Biochemist: What surface of the target does the binder cover?

Structural biologist: One face of a β-sheet in a porin family protein from Rhodobacterales. It is largely hydrophobic, with leucines, valines and aromatic rings set among glycines, whose lack of a side chain leaves the backbone exposed. Arginines flank the patch.

Biochemist: The target sequence is: MASKLLPALFLTVCLPVAAAAQDARSWAGPYVGLQYAIGNGAQSYGAGSDYDLEGTGVGLYGGYLWAHGAWAFGAELAYARTDYVEVDPATGESFSDYVFTYTVDLKARVGYAVGPALIYGVLGYGHSEYEDGAPEDLFHINAPIYGLGVDYMVSDRFVVGLEVLRRDLDADSRFTADLTTVTLRAALRF

The starting design, a three-helix minibinder of 64 residues, is: DDTREFAELLLELFESFAENDDPSDAFRSVAEKLEERAEDFEDDDDRDAVLLLKDAFKAAASSQ

This is the structural model for those sequences.
């Protein structure tokens, strides 16, 4: 029963968008912008030691989109300084020395233009740095990232957007982490 | 070709951002690079966009 409802719901959502002729040409080209992210997640050390992750990130991003019909696709790089820290879920205490200090993301984007908006999916790879208790104890984690977003063309050059990303941060057999970010972004198109 | 100059600019902005751990200093360094490279863009509209972006990063630096 549920499997039949999912395809029908998916088709229903897609039909109005497909019926409206759209053009993504205004999205084509290079862009550079600022990003601000809020992140929440979970972290596990294997043997039942679990922590929350929470914090923010600020940075820049830039990329290039190509258009074909109503579709836009391209590549993007994003770089953020972050403070996603470990938090004790029972007490709410933050452990600022256990922290993801930056992320660098390479993204592929595929989106569909609806009026002044571009609704897109993203898939990519993120590089992050994790400080494990001391500044000299740094770990670098490469992880897949994926998500959805929407960009809105405020003017011919000015774009604002909202993006939700998931990061599956697995360092080794004992350390796993998940992080979900909601990012507000703003860019200029060239 | 502004496409090549955009790619070079983007990499330099990331490099400037990476040189500073503090977000305010990182954004300020990016703004300085944007101002430095603005004259490399031949298209007046592109150069104006670079300078507007510089102002945005300066504002972001001050809000940290």
């Amino acid at each position: 029963m549920a499997s039949k409802l999912l395809p029908a719901l998916f088709l229903t959502v897609c039909l109005p968008v497909a019926a409206a002729a759209q053009d993504a040409r205004s999205w084509a080209g290079p862009y550079v912008g600022l990003q601000y992210a809020i992140g929440n997640g979970a972290q596990s050390y294997g043997a039942g030691s679990d922590y929350d992750l929470e914090g923010t990130g600020v940075g820049l991003y830039g990329g290039y989109l190509w258009a074909h019909g109503a579709w836009a696709f391209g590549a993007e790089l994003a770089y953020a300084r972050t403070d996603y820290v470990e938090v004790d879920p029972a007490t709410g205490e933050s452990f600022s020395d256990y922290v993801f200090t930056y992320t660098v993301d390479l993204k592929a984007r595929v989106g569909y233009a609806v009026g002044p908006a571009l609704i897109y999916g993203v898939l990519g790879y993120g590089h992050s740095e994790y400080e494990d208790g001391a500044p000299e104890d740094l770990f670098h984690i490469n992880a897949p990232i994926y998500g959805l977003g929407v960009d809105y063309m405020v003017s011919d050059r000015f774009v604002v957007g909202l993006e939700v990303l998931r990061r599956d941060l697995d360092a080794d057999s004992r350390f796993t982490a998940d992080l979900t970010t909601v990012t507000l972004r703003a860019a200029l198109r060239f | 070709d502004d496409t090549r100059e955009f790619a070079e600019l983007l990499l330099e902005l990331f490099e400037s951002f990476a040189e500073n751990d503090d977000p305010s200093d990182a954004f300020r360094s990016v703004a300085e690079k944007l101002e430095e490279r603005a004259e490399d863009f031949e298209d007046d509209d592109d150069r104006d966009a670079v300078l507007l972006l510089k102002d945005a990063f300066k504002a972001a630096a001050s809000s940290q």

How does it sit, and how do we judge a swap?

Structural biologist: Its helices lie against the sheet, the first reaching toward target R81 and the third toward target R157. Every structure and outcome here is computed rather than measured, with effects reflecting how a model rates the predicted interface. Each variant is made from the best so far, the working design, and compared with it.

Biochemist: What happens with F17W and A60R?

Structural biologist: That variant ranks far lower, and the model cannot place it reliably. Binder F17, in the first helix, normally lies across target G59, L60, Y79, A80 and R81, while A60, in the third, touches target L34. Tryptophan may be too bulky, or arginine too polar for a leucine neighbour, but the effects cannot be separated.

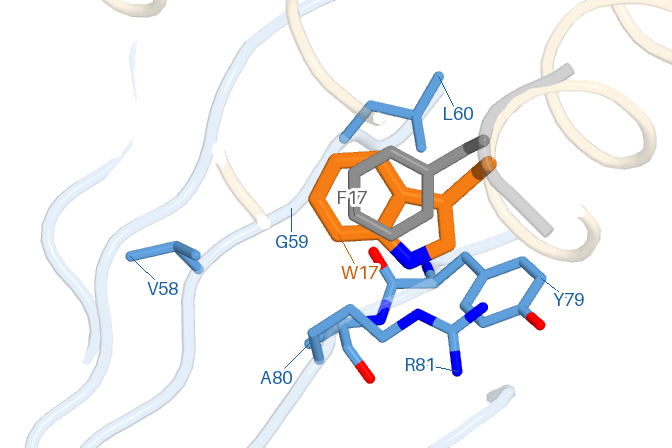
F17W overlaid on the earlier pose near target G59, L60, Y79 and R81, with the old side chain gray, the new one orange and target residues blue. Throughout, dashed lines are the polar contacts of just the one model drawn; the text counts only contacts that most of the models share.

Biochemist: How about T3V, F17Y and L53V?

Structural biologist: It is a much poorer predicted binder, again without a dependable pose. In the starting design, binder T3 only grazes target Y64, whereas L53, in the third helix, rests on target V32, L188 and F190. Valine shortens that reach, and tyrosine at 17 adds a hydroxyl that might be buried without a partner. Either could contribute.

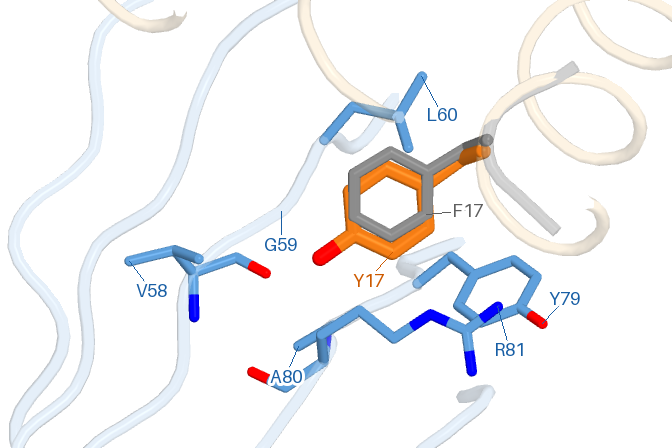
F17Y overlaid on the earlier pose near target G59, L60, Y79 and R81.

Biochemist: And V50Y with L52T?

Structural biologist: The pair ranks lower. Both third-helix positions keep their partners, 50 against target F190 and 52 against target L188, but binder D46 loses its salt bridge to target R157. Perhaps the larger ring or the less helix-friendly threonine shifts this end of the helix.

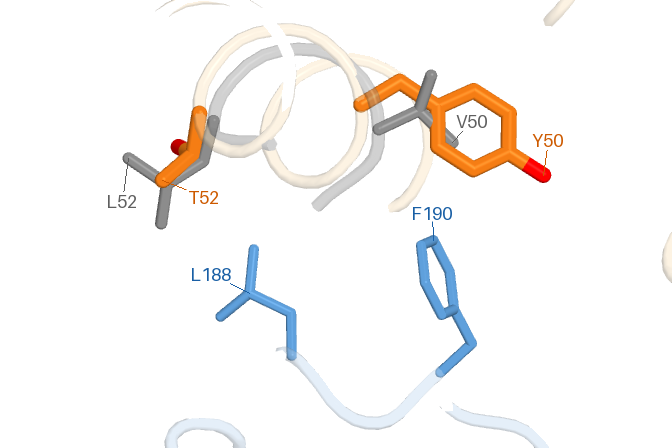
V50Y and L52T beside target L188 and F190.

Biochemist: What does A56M do alone?

Structural biologist: It ranks far lower. Binder A56, in the third helix, just brushes target L34, and with methionine there the model finds no convincing arrangement. A longer hydrophobic side chain might seem suited to that neighbour, and the contacts don't explain the drop.

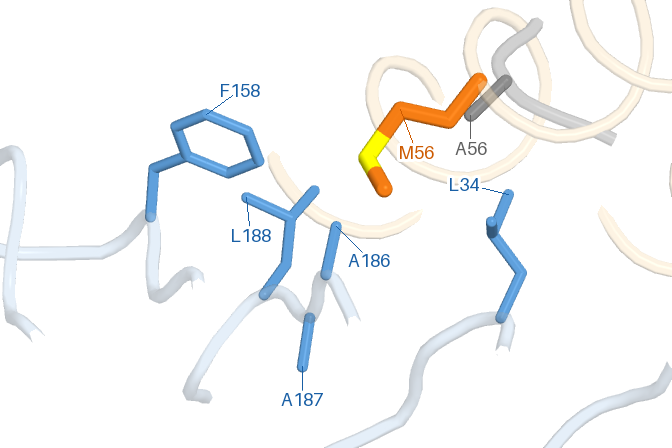
A56M near target L34, F158 and L188.

Biochemist: Suppose we combine F6W, L52V and A60Y.

Structural biologist: We get a much poorer predicted binder, whose placement is uncertain. Binder F6, in the first helix, ordinarily nestles among target P30, Y31, V32 and F190, and tryptophan may overfill that spot. But the variant also shrinks the side chain meeting target L188 and enlarges the one meeting target L34, so the blame stays unassigned.

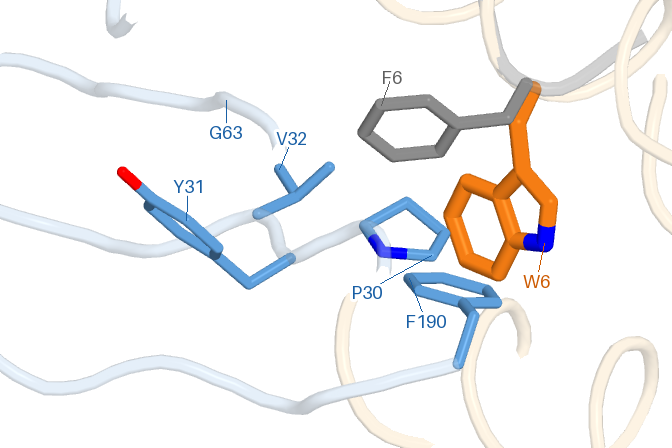
F6W overlaid on the earlier pose among target P30, Y31, V32 and F190.

Biochemist: What about F6Y with D46H?

Structural biologist: This ranks far lower too, with no trustworthy complex to inspect. Tyrosine brings a hydroxyl into the mostly nonpolar surroundings of binder F6. Histidine removes the negative charge with which binder D46, beside target F190, pairs with target R157. I suspect position 6 prefers phenylalanine, though neither of its replacements comes alone.

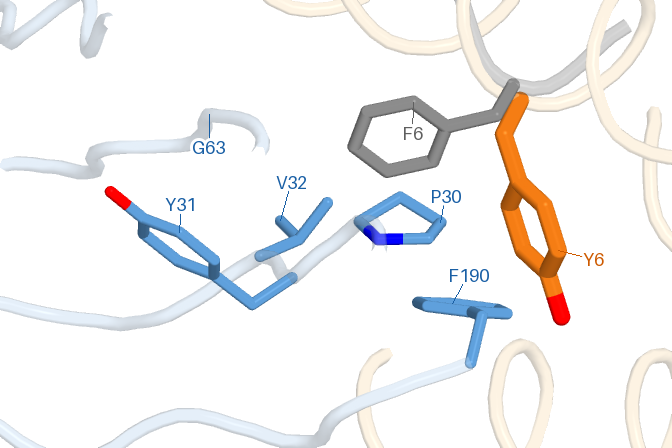
F6Y overlaid on the earlier pose among target P30, Y31, V32 and F190.

Biochemist: How do F14V, F27N and A60M fare?

Structural biologist: Together they make a far poorer predicted binder that the model cannot settle on the sheet. Binder F14, in the first helix, covers target L60, L77, A78 and Y79, and F27, in the second, covers target L34, V58 and G59. Losing both rings plausibly strips away much of the hydrophobic contact, with the effect of methionine at 60 unknown.

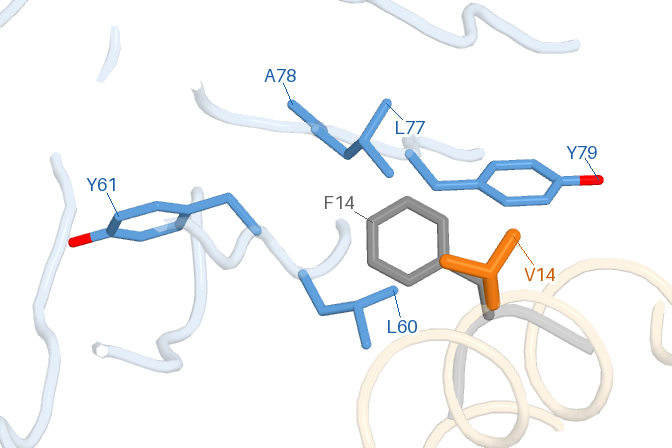
F14V overlaid on the earlier pose near target L60, L77, A78 and Y79.

Biochemist: Take N20E and L52E.

Structural biologist: That variant ranks higher and becomes the working design. Binder position 20, in the loop after the first helix, keeps its backbone hydrogen bond to target R81, while E52 retains only a glancing contact with target L188. No new interaction explains the gain. Extra negative charge may suit the flanking arginines, but neither swap can claim the credit alone.

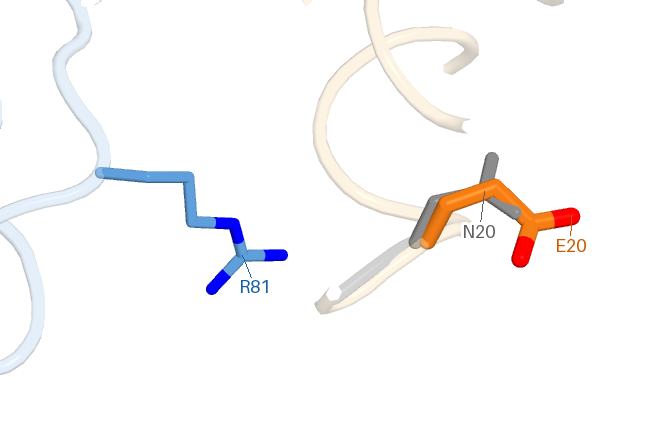
N20E beside target R81.

Biochemist: From there, what do S16A, F27Y and D46K give?

Structural biologist: The ranking is essentially unchanged, so they are not kept. Binder position 16, in the first helix, has no lasting target contact with either side chain. Y27 stays on target L34 and G59, leaves V58, and hydrogen-bonds to the backbone of target Q35 and G59. K46 gives up both target F190 and the salt bridge to target R157, which binder E52 now takes up. Gains and losses may cancel.

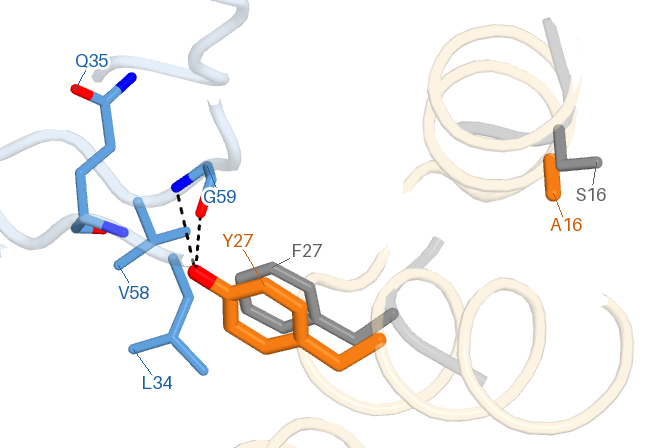
F27Y and S16A, shown with target L34, Q35, V58 and G59.

Biochemist: And S16A and F27Y with Q64L?

Structural biologist: This is a better predicted binder, and all three swaps enter the working design. Binder Y27 keeps the old ring's contacts and again hydrogen-bonds to the backbone of target Q35 and G59, so this hydroxyl has partners. At the binder's tail, L64 settles against target V58, which glutamine hardly reached, although binder D46 and L53 slip off target F190. The advantage over the previous variant could come from adding L64, retaining D46, or both.

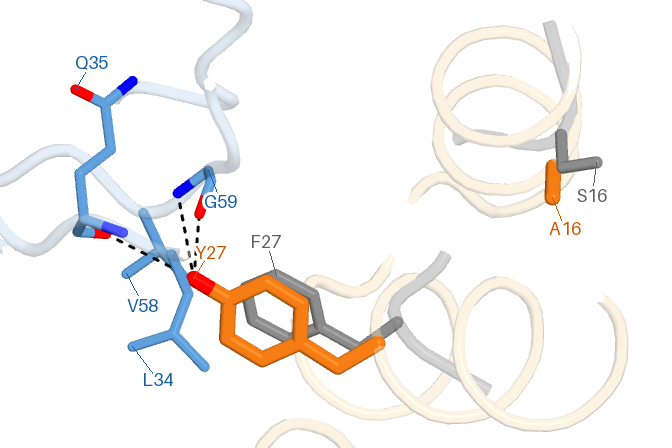
F27Y and S16A near the target strands carrying L34, Q35, V58 and G59.

Biochemist: What is the effect of A49T?

Structural biologist: It ranks higher and is carried forward. In the third helix, binder A49 simply leans on target R157. Threonine hydrogen-bonds to that arginine and also contacts target L188 and F190, so its hydroxyl and methyl seem well matched to this boundary between polar and nonpolar surface. Binder D46 and L53 regain target F190, and E52 replaces D46 in the salt bridge to R157. Binder Y27 loses its bond to target Q35 but keeps the one to G59.

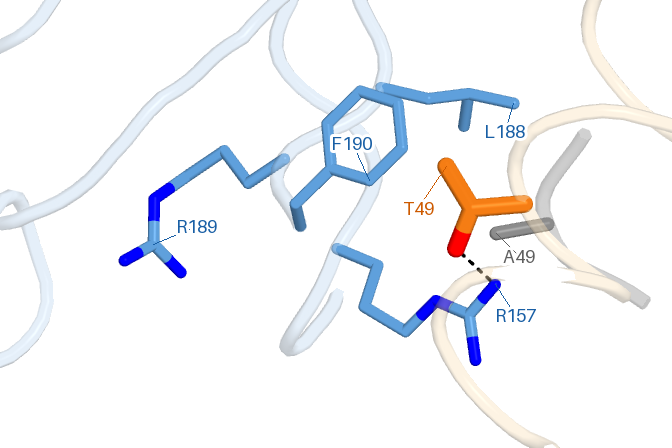
A49T beside target R157, L188 and F190.

Biochemist: What about F17K?

Structural biologist: On its own it makes a far poorer predicted binder, with no reliable pose. The flat ring spanning target G59, L60, Y79 and A80 gives way to a flexible chain carrying a positive charge near target R81. Taken with the tryptophan and tyrosine variants, this suggests a need for phenylalanine's particular size and nonpolar character.

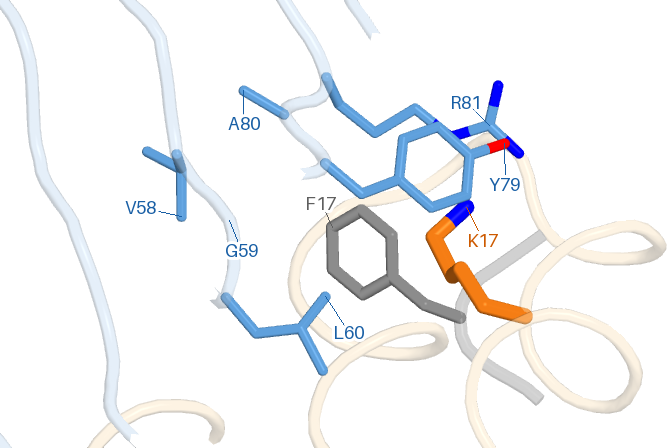
F17K overlaid on the earlier pose near target G59, L60, Y79 and R81.

Biochemist: How does E39S with A56M compare?

Structural biologist: It ranks about level, and the working design stands. Binder position 39, in the second helix, stays clear of the target either way. M56 now rests against target L34, while binder F17 loses target A80. Since A56M alone ranks far lower in the starting design, its effect apparently depends on the surrounding sequence, and a simple lack of room cannot be the whole story.

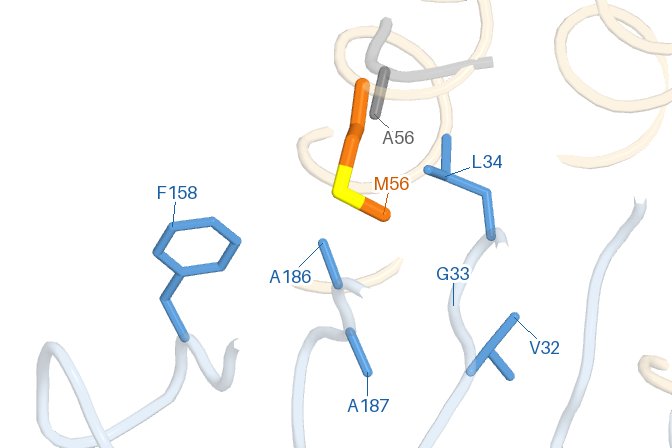
A56M near target V32, L34 and F158.

Biochemist: And F57L?

Structural biologist: The variant ranks lower. Binder F57, in the third helix, spans target L34 and L60, but leucine reaches only L34. Binder Y27 picks up target L60, yet L53 loses target L188 and F190. The larger ring probably helps seat the whole helix, which hydrophobicity alone does not ensure.

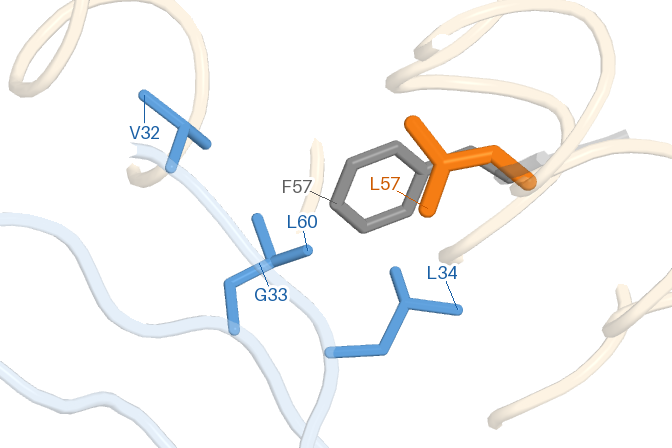
F57L near target L34 and L60.

Biochemist: What comes of D46E, L53F and A56I?

Structural biologist: A much poorer predicted binder. Binder F53 keeps target V32 and L188 and adds G33 and A187, while I56 reaches target F158. However, binder positions 46, 49 and 53 all leave target F190, and F6 loses target V32. The added bulk may displace the third helix, though no single swap is isolated. New contacts need not make up for those they disturb.

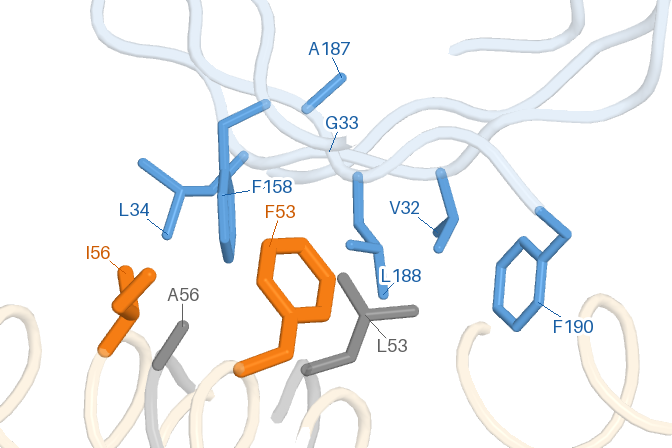
L53F and A56I among target V32, F158, L188 and F190.

Biochemist: Consider L10H with D46I.

Structural biologist: They rank far lower. Binder L10, in the first helix, lies on target G62 and L77, whereas histidine keeps only G62, and binder F6 loses target G63. I46 still touches target F190, as aspartate does. A polar ring on this nonpolar patch is the likelier culprit, but removing an acid near target R157 could also matter.

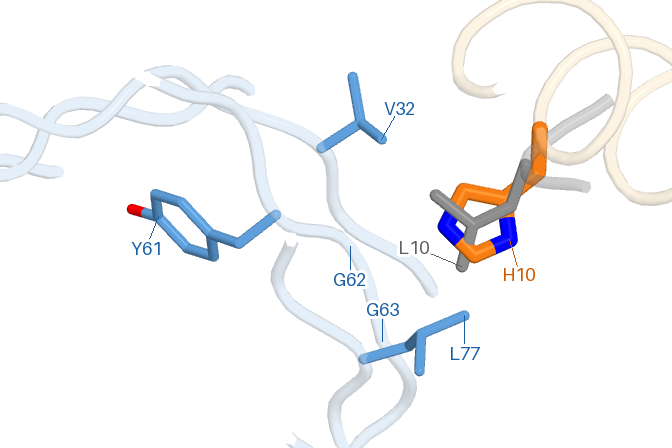
L10H near target G62, G63 and L77.

Biochemist: And L13D, F14I and Y27D?

Structural biologist: That is a far poorer predicted binder, and the model cannot position it with confidence. Binder L13 sits in the first helix, skimming target V32 and L60. Aspartates at 13 and 27 would put charges against hydrophobic surface, while the rings at 14 and 27 vanish, along with the hydrogen bond to target G59. Any of these could be costly.

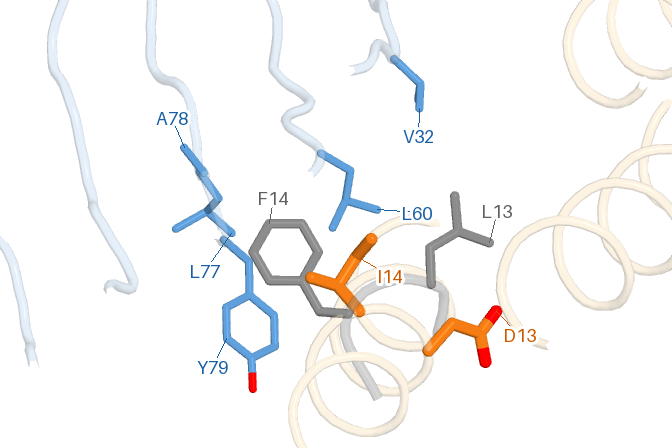
F14I and L13D overlaid on the earlier pose near target V32, L60, L77 and Y79.

Biochemist: Which design is best overall?

Structural biologist: The one carrying S16A, N20E, F27Y, A49T, L52E and Q64L. It ranks far higher than the start, and its interface is predicted with confidence.

Its sequence is: DDTREFAELLLELFEAFAEEDDPSDAYRSVAEKLEERAEDFEDDDDRDTVLELKDAFKAAASSL

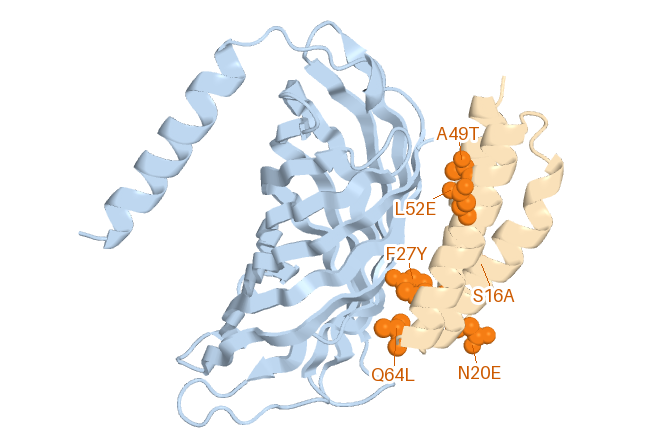
The whole final complex, with the target pale blue, the binder pale orange and side chains that differ from the start as orange spheres.

Biochemist: So what does this target want from a binder?

Structural biologist: The predictions favor a hydrophobic face fitted closely to the sheet, carried by binder F6, F14, F17 and F57, with leucines at 10 and 53. Single swaps support the phenylalanines at 17 and 57, while evidence for the others comes from contacts and combined swaps.

They also favor polar groups that have partners: binder Y27 for the backbone of target G59, T49 and E52 for target R157, and the loop holding E20 and D21 for target R81. Of these, only the threonine's benefit is isolated.

They disfavor charge or unpartnered polar groups on the central face, shrinking its rings, and added bulk at 6, 17 or 53. Extra size at 56 brings no predicted gain, and third-helix swaps are best judged by whether their neighbours stay seated on target L188 and F190.